Student: The target is a DUF2147 domain-containing protein from Acidisoma: MIGLASAAPLAQAGGTKTEVWSGAYHCAQGATGLTLTLLVQPDGGTVGLFEFYPVSANPAVPTGCFDMAGMMDRNHHLVLAPGAWRRRPDNYVTVGLTGDETAGDHLVGTIQGPGCTTFALTRQTTPTQPSACASVTS
The starting nanobody, numbered sequentially like the target, is: EVQLVESGGGLVQAGGSLGLSCSASGLTSSILLMGWYRQAPGKQREFVARITSGGNTNYADTVKGRFTISRDNAKNTVYLQMNSLKPEDTAVYYCSSYVSVYERYWGQGTLVTVSS

Modelled complex:
């Protein structure tokens, strides 16, 4: 953090907004659990963590996670491109996503990747991270 | 330890141009989001421009069309080309980067003074 203990912390009482979203997405491996952690800047710049894991309907999929970056615009439209892997299962590739926040509590859209179609997420008040990324250091 | 170092600040006449750079060192992963911010005397720090790892850019309305952000991923360096400078652009310019949703870093700042 910059050493500017000036009015910046006081002027930024709300700070950069962190959001956690969870639900599922669909790609060639089938239905897959998704927890998307977003850190949204006041200017709309967004960084994220894409965490995927098995669901009861598709228990054979592996767990993994990778970073994301992009933007959330004033109309609540989100575009994220993938970044570096934090935990990569064999033969998996990263994906992008484009979607819209609706009603303040749903984030829905499409996944850009091989055999991918849609995602649907709900805003979470208490984030729960899969263990795959819990001990990973950057 | 990750460090961001800005350079290129200085004194320039109104209507002139100046190029800033921000070099990152000590990285263990790639930079996801890099941006430029500025703080004029007596004002809060404000957003200027940002660029993502994928090359997508965004600008504050006050600089759009005059400033251009770019990056060189091989050098972990981000540039801000400032054209058609105005006295209102006078500020300390800071770069900032996110390497993950958990880690944000700031540079020490470089002063840009635009004389009328």
């Amino acid at each position: 953090m910059i050493g500017l203990a000036s009015a910046a912390p006081l002027a930024q009482a709300g700070g950069t907004k962190t959001e956690v979203w969870s639900g599922a997405y669909h790609c060639a491996q089938g239905a897959t659990g998704l927890t998307l952690t977003l850190l949204v800047q006041p200017d709309g710049g967004t960084v994220g963590l894409f965490e995927f894991y098995p669901v009861s309907a598709n228990p054979a999929v592996p767990t993994g996670c990778f970073d994301m970056a992009g933007m959330m615009d004033r109309n609540h439209h989100l575009v994220l491109a993938p970044g570096a892997w934090r935990r990569r299962p064999d033969n998996y590739v990263t994906v992008g996503l484009t979607g819209d926040e609706t009603a303040g509590d749903h984030l829905v859209g499409t996944i850009q990747g091989p055999g991918c179609t849609t995602f649907a997420l709900t805003r979470q008040t208490t984030p729960t991270q899969p263990s795959a990324c819990a001990s990973v250091t950057s | 330890e990750v460090q961001l170092v800005e350079s290129g600040g200085g004194l320039v006449q109104a209507g002139g141009s100046l190029g800033l750079s921000c070099s990152a060192s000590g990285l263990t992963s790639s930079i996801l989001l890099m941006g430029w911010y500025r703080q004029a005397p007596g004002k809060q720090r404000e957003f200027v421009a940002r660029i993502t790892s994928g090359g997508n850019t965004n600008y504050a309305d006050t600089v759009k069309g005059r400033f251009t952000i770019s990056r060189d991923n091989a050098k972990n360096t981000v540039y801000l080309q400032m054209n058609s400078l105005k006295p209102e652009d006078t500020a300390v310019y800071y770069c900032s980067s996110y390497v993950s949703v958990y880690e944000r870093y700031w540079g020490q700042g470089t002063l840009v003074t635009v004389s009328s």

Tutor: All structures and changes in binding here are predictions, not measurements.

Student: Is the binder variant with G to A at position 54 and Y to F at position 102 a predicted improvement?

Tutor: Yes, and it becomes the incumbent. In CDR3, Y102 hydrogen-bonds to target Q129, while F102 rests against target L49 and R86 in a shifted pose. Losing the hydroxyl may suit that greasier spot. CDR2's A54 also grazes target A81, so neither replacement gets sole credit.

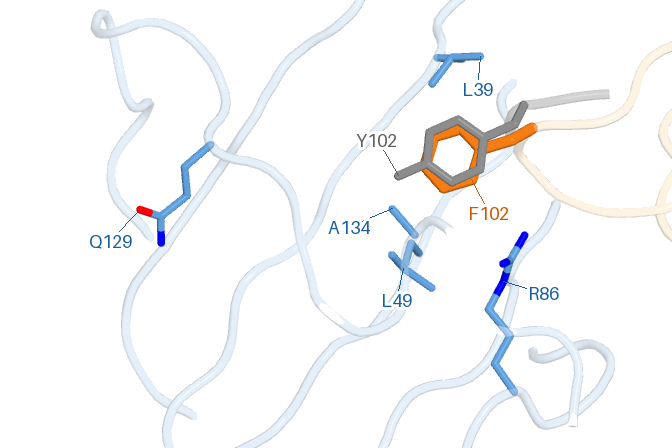
Y to F at position 102 near target L49, R86 and Q129, with the old side chain gray, the new orange and the target blue. Each close-up shows one of several predicted models, with close polar atoms joined by dashes; the text goes by what most predictions agree on, which may be fewer bonds.

Student: Do L to Y at position 33, T to G at 52, R to L at 104 and Y to R at 105 enhance predicted binding?

Tutor: No, they reduce it greatly, leaving no reliable pose. CDR1's L33 sits against target V47 and A69, where tyrosine may be too bulky, but the other replacements could contribute.

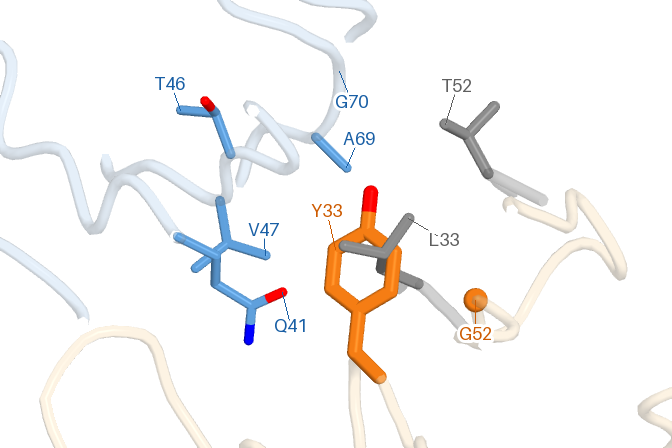
L to Y at position 33 and T to G at 52, near target V47, A69 and G70.

Student: L to M at position 33: keep or toss?

Tutor: Keep; predicted binding improves, giving a new incumbent. Both side chains touch target V47 and A69, so the contacts don't explain the gain. The pose shifts, and flexible, unbranched methionine may fit more easily.

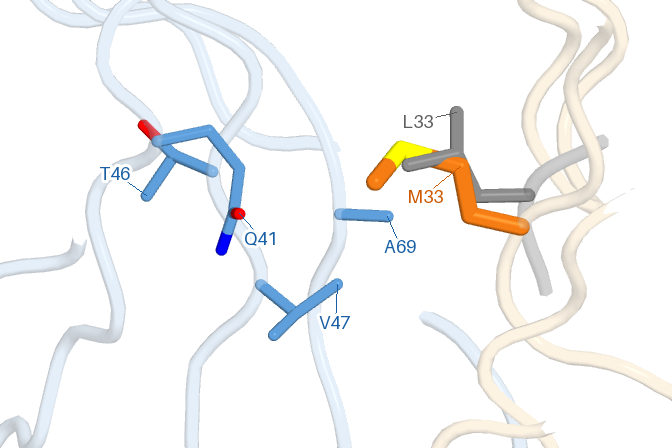
L to M at position 33, near target V47 and A69.

Student: Do N to S at position 56 and N to H at 58 weaken or strengthen the modelled association?

Tutor: Neither, so the incumbent stays. In CDR2, S56 loses a faint contact with target A81, and H58 leans on target M71 just as asparagine does.

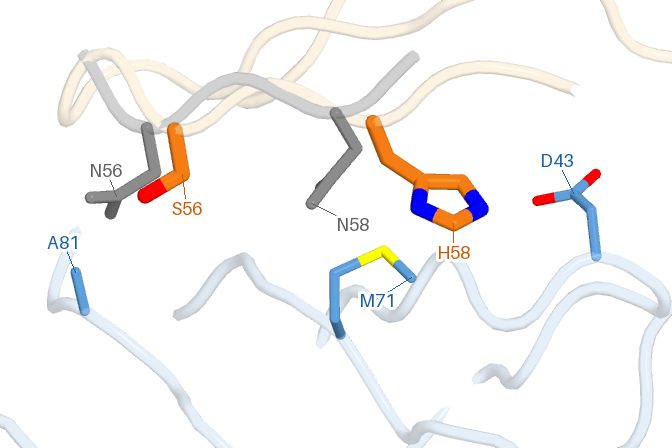
N to S at position 56 and N to H at 58, near target M71 and A81.

Student: Is that pair, plus L to V at position 32 and V to P at 101, an improvement over the incumbent?

Tutor: Yes, a predicted improvement, and all four carry forward. V32 keeps target V47 and D67 but lets go of M68 and A69. P101 only brushes target D67 and R86, whereas valine lies against V47, G48, L49 and D67. As the pose shifts, binder H58 reaches target G70 and M33 reaches G45, while binder Y37 and S100 gain hydrogen bonds to D43 and D67, respectively. Proline may stiffen CDR3 helpfully, though this variant doesn't isolate it.

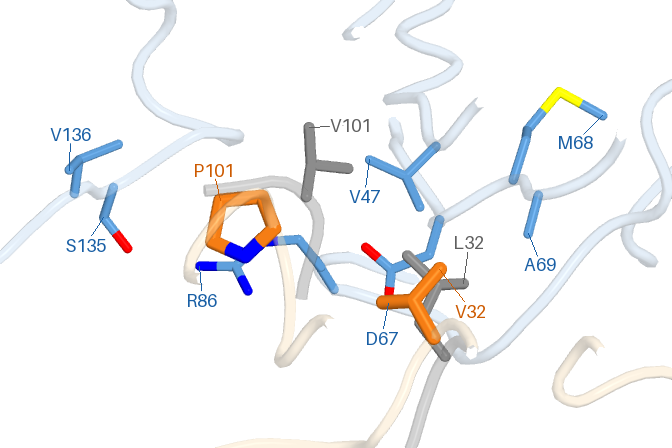
L to V at position 32 and V to P at 101, near target V47, D67 and R86.

Student: Do R to E at position 50, S to R at 53, Y to R at 98 and F to L at 102 enhance predicted binding?

Tutor: No, it falls sharply, and the pose becomes uncertain. Binder R50 forms a salt bridge with target D43, which glutamate would probably repel. The variant also removes aromatic rings: Y98 against target Q41 and V47, and F102, now against target T37, L39, V47, G48 and L49.

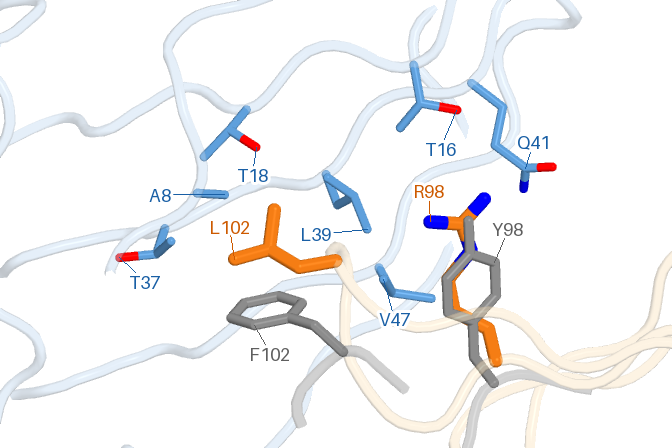
F to L at position 102 and Y to R at 98, laid onto the incumbent's pose near target L39, Q41 and V47.

Student: S to T at position 100 and E to S at 103: keep or toss?

Tutor: Toss; predicted binding is far worse, with no dependable pose. Binder S100 hydrogen-bonds to target D67 and R86, and threonine's extra methyl may crowd them. E103 makes no lasting contact, but its replacement could still matter.

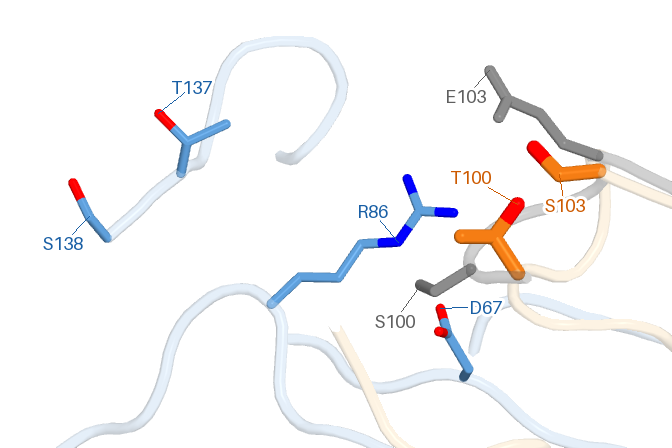
S to T at position 100 and E to S at 103, near target D67 and R86.

Student: Do M to L at position 33, S to L at 53, Y to H at 98 and F to N at 102 weaken or strengthen the association?

Tutor: They weaken it greatly in the prediction, which finds no convincing pose. Small, polar asparagine seems a poor substitute for binder F102 on the target's hydrophobic strand residues, though blame may be shared.

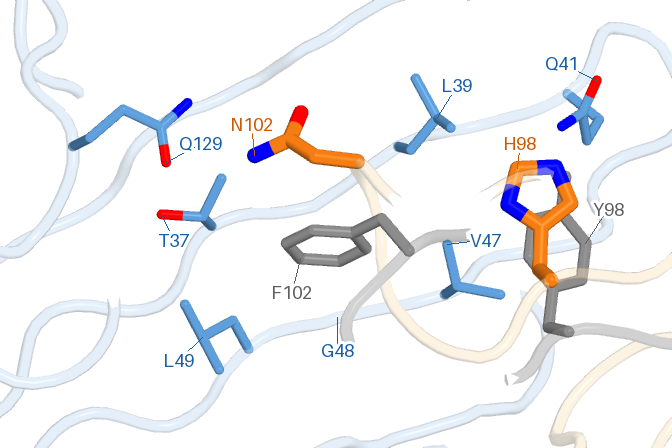
F to N at position 102 and Y to H at 98, near target L39, Q41, V47 and L49.

Student: Is the variant with Y to W at position 98 and F to L at 102 an improvement?

Tutor: No, it's a large predicted step backward, with the pose unresolved. Both side chains are hydrophobic, so shape probably matters: tryptophan may crowd target Q41 and V47, or leucine may cover less than phenylalanine's flat ring.

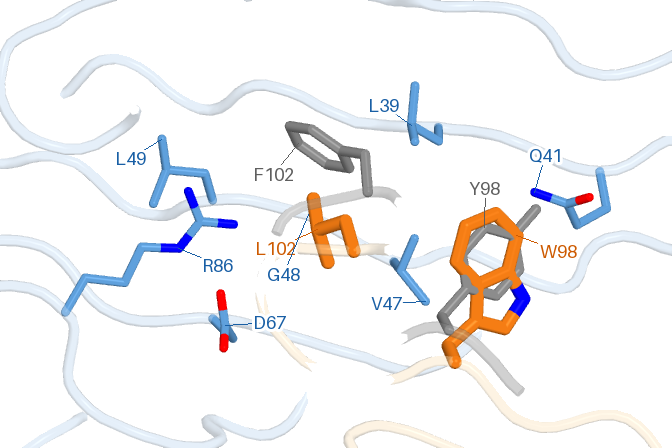
Y to W at position 98 and F to L at 102, near target Q41, V47 and L49.

Student: Do Y to H at position 98, P to Q at 101, F to I at 102 and E to S at 103 enhance predicted binding?

Tutor: No, they reduce it severely, and no trustworthy pose emerges. CDR3 gives up both rings flanking target V47 along with proline's rigidity, and I can't separate those effects.

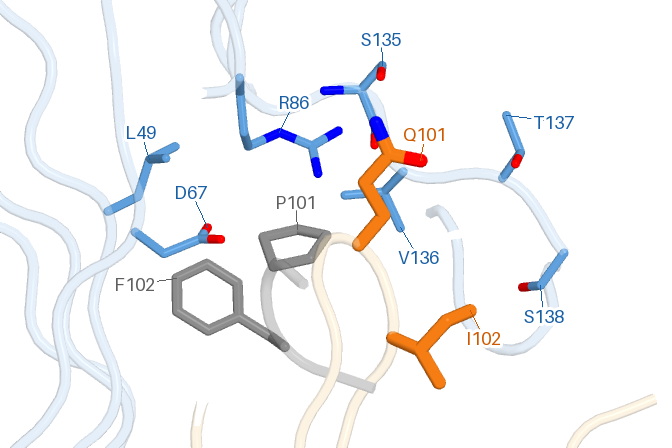
F to I at position 102 and P to Q at 101, laid onto the incumbent's pose near target L49, D67 and R86.

Student: R to L at position 104: keep or toss?

Tutor: Either; predicted binding is about the same, and the incumbent stays. Leucine loses arginine's hydrogen bond to target Q41, while binder P101 gains contact with target L49. That bond appears dispensable.

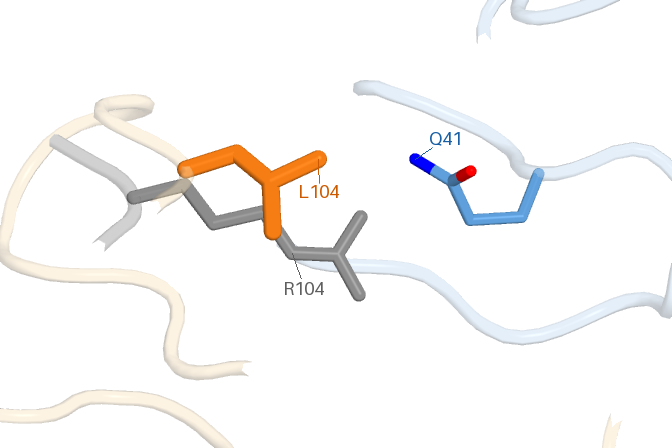
R to L at position 104, near target Q41.

Student: Do M to L at position 33 and H to N at 58 weaken or strengthen the modelled association?

Tutor: They weaken it. L33 keeps target V47 and A69 but loses G45, and N58 keeps target M71 but loses G70. Glycines have no side chain, so the longer methionine and broader histidine may be better at reaching their backbone.

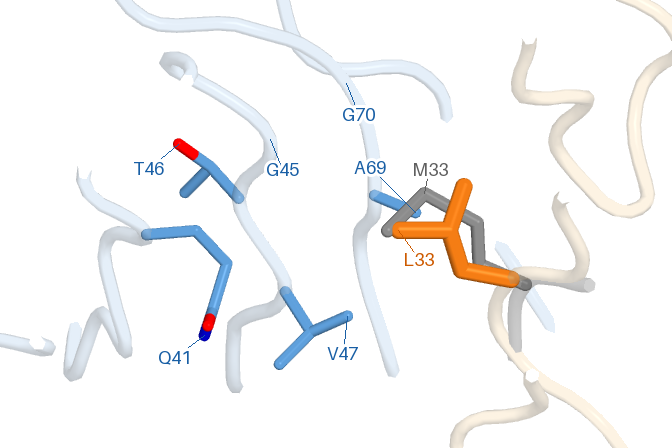
M to L at position 33, near target G45, V47 and A69.

Student: Are those two, plus P to V at position 101 and F to Y at 102, an improvement?

Tutor: No, they're a big predicted step backward. Y102 leaves target L39, V47, G48 and L49 for T18, P130, A134 and a hydrogen bond to the backbone of S131. V101 moves onto target T37, V47 and G48. In this shifted pose, binder Y37 and S100 lose their hydrogen bonds, which the new contacts apparently don't repay.

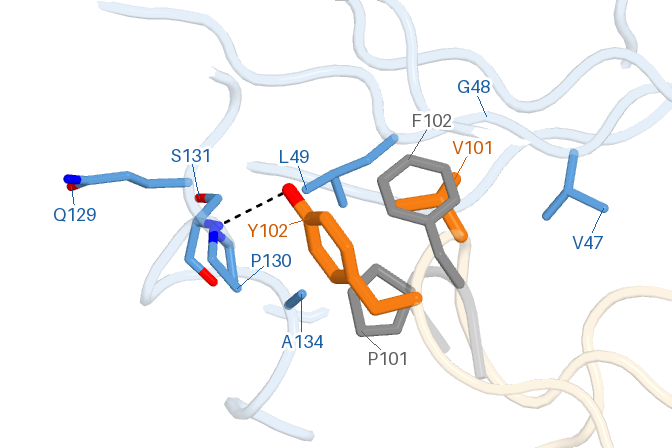
F to Y at position 102 and P to V at 101, with the old binder laid onto the new pose near target V47, L49 and S131.

Student: Do S to E at position 30, R to M at 50, Y to P at 98 and S to T at 100 enhance predicted binding?

Tutor: No, it drops steeply, with no credible pose. Binder S30 hydrogen-bonds to target D67, so glutamate would bring like charges together. Methionine cannot form the salt bridge to target D43, and proline removes binder Y98's ring. Any of the four could be responsible.

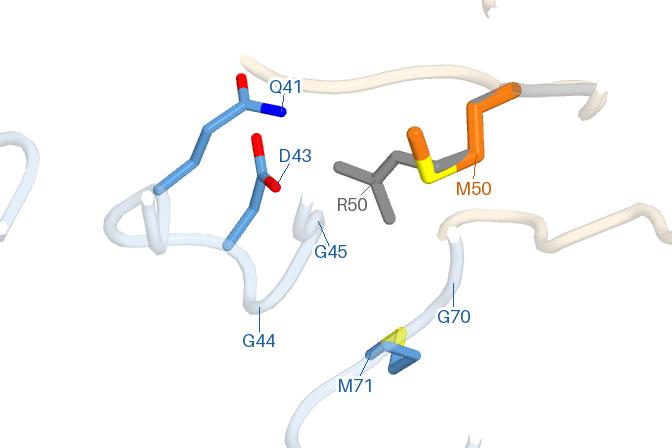
R to M at position 50, laid onto the incumbent's pose near target D43 and G45.

Student: M to L at position 33, S to H at 56, S to H at 100 and F to L at 102: keep or toss?

Tutor: Toss; predicted binding is much worse, and the binder's placement is doubtful. Histidine may not fit where S100 bridges target D67 and R86, though the ring at binder position 102 goes too.

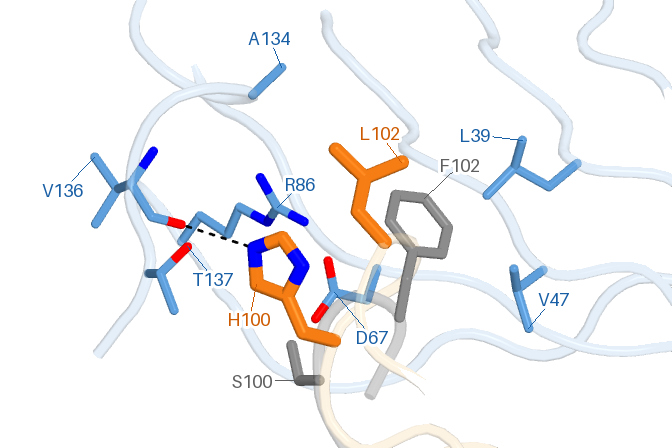
F to L at position 102 and S to H at 100, near target V47, D67 and R86.

Student: Do M to N at position 33 and F to L at 102 weaken or strengthen the modelled association?

Tutor: They weaken it markedly, leaving no settled pose. Binder M33 and F102 both touch target V47, so shrinking both, and making one polar, plausibly undermines that hydrophobic contact.

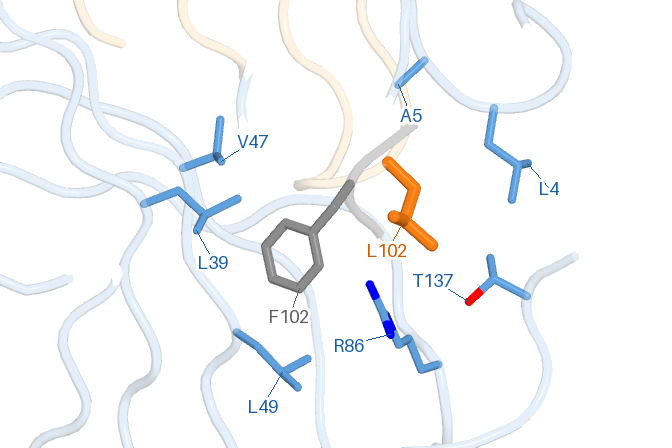
F to L at position 102, near target L39, V47 and L49.

Student: Is P to V at position 101 alone an improvement?

Tutor: No, it's a predicted step backward. Valine touches more of the target, including T37, L39 and V47, but the pose shifts. Binder Y37 and S100 lose their hydrogen bonds to D43 and D67, and H58 leaves target G70. Proline seems to help by positioning its neighbours.

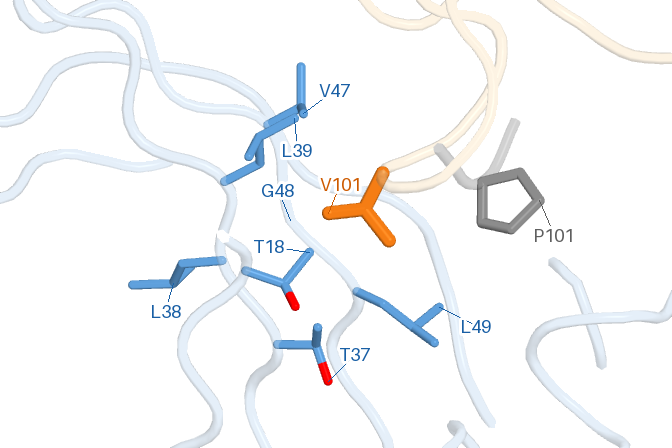
P to V at position 101, with the old binder laid onto the new pose near target T37, L39 and V47.

Student: Does R to N at position 104 enhance predicted binding?

Tutor: No, it reduces it. Shorter asparagine only skims target Q41, and the pose shifts. Leucine loses the same hydrogen bond without penalty, so that loss doesn't explain this result.

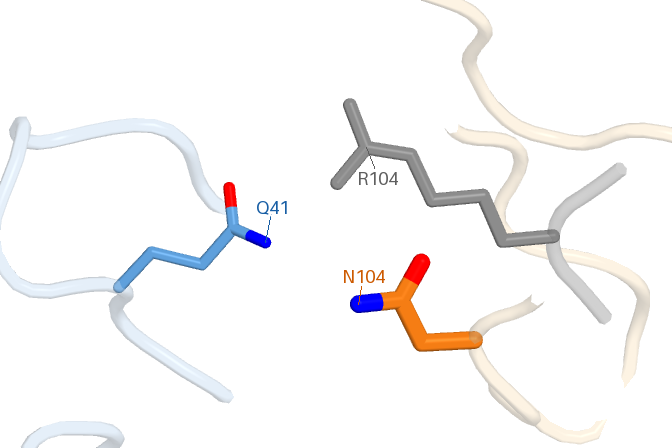
R to N at position 104, near target Q41.

Student: Which design is best overall?

Tutor: The fifth variant, predicted to bind far better than the start, with a confidently modelled interface: EVQLVESGGGLVQAGGSLGLSCSASGLTSSIVMMGWYRQAPGKQREFVARITSAGSTHYADTVKGRFTISRDNAKNTVYLQMNSLKPEDTAVYYCSSYVSPFERYWGQGTLVTVSS

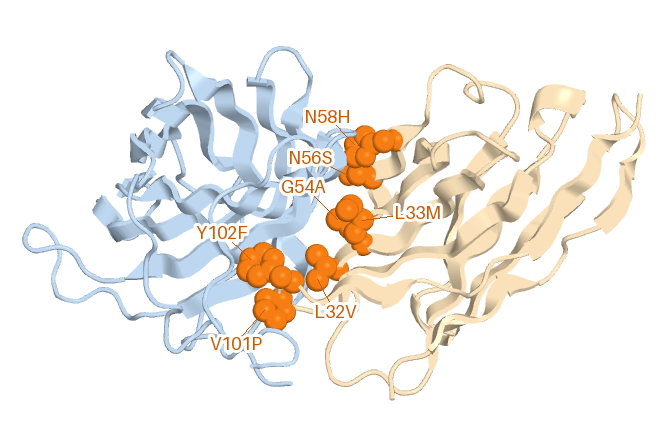
The final complex, with the target pale blue, the binder pale orange and side chains differing from the start as orange spheres.

Student: What does this target want from a binder?

Tutor: The predictions favor hydrophobic cover for the strands around target V47: phenylalanine at binder position 102, tyrosine at 98 and methionine at 33, with proline at 101 apparently setting the pose. Around that, they favor polar partners: binder R50 and Y37 for target D43, S30 for D67, and a small S100 for D67 and R86. Binder H58 covers target G70 and M71, while position 104 tolerates leucine but not asparagine.

They disfavor acidic residues facing target D43 or D67, larger side chains at binder position 100, and replacing the rings at 98 or 102, although those warnings come from combined replacements. They also disfavor extra local contact that displaces the surrounding hydrogen bonds.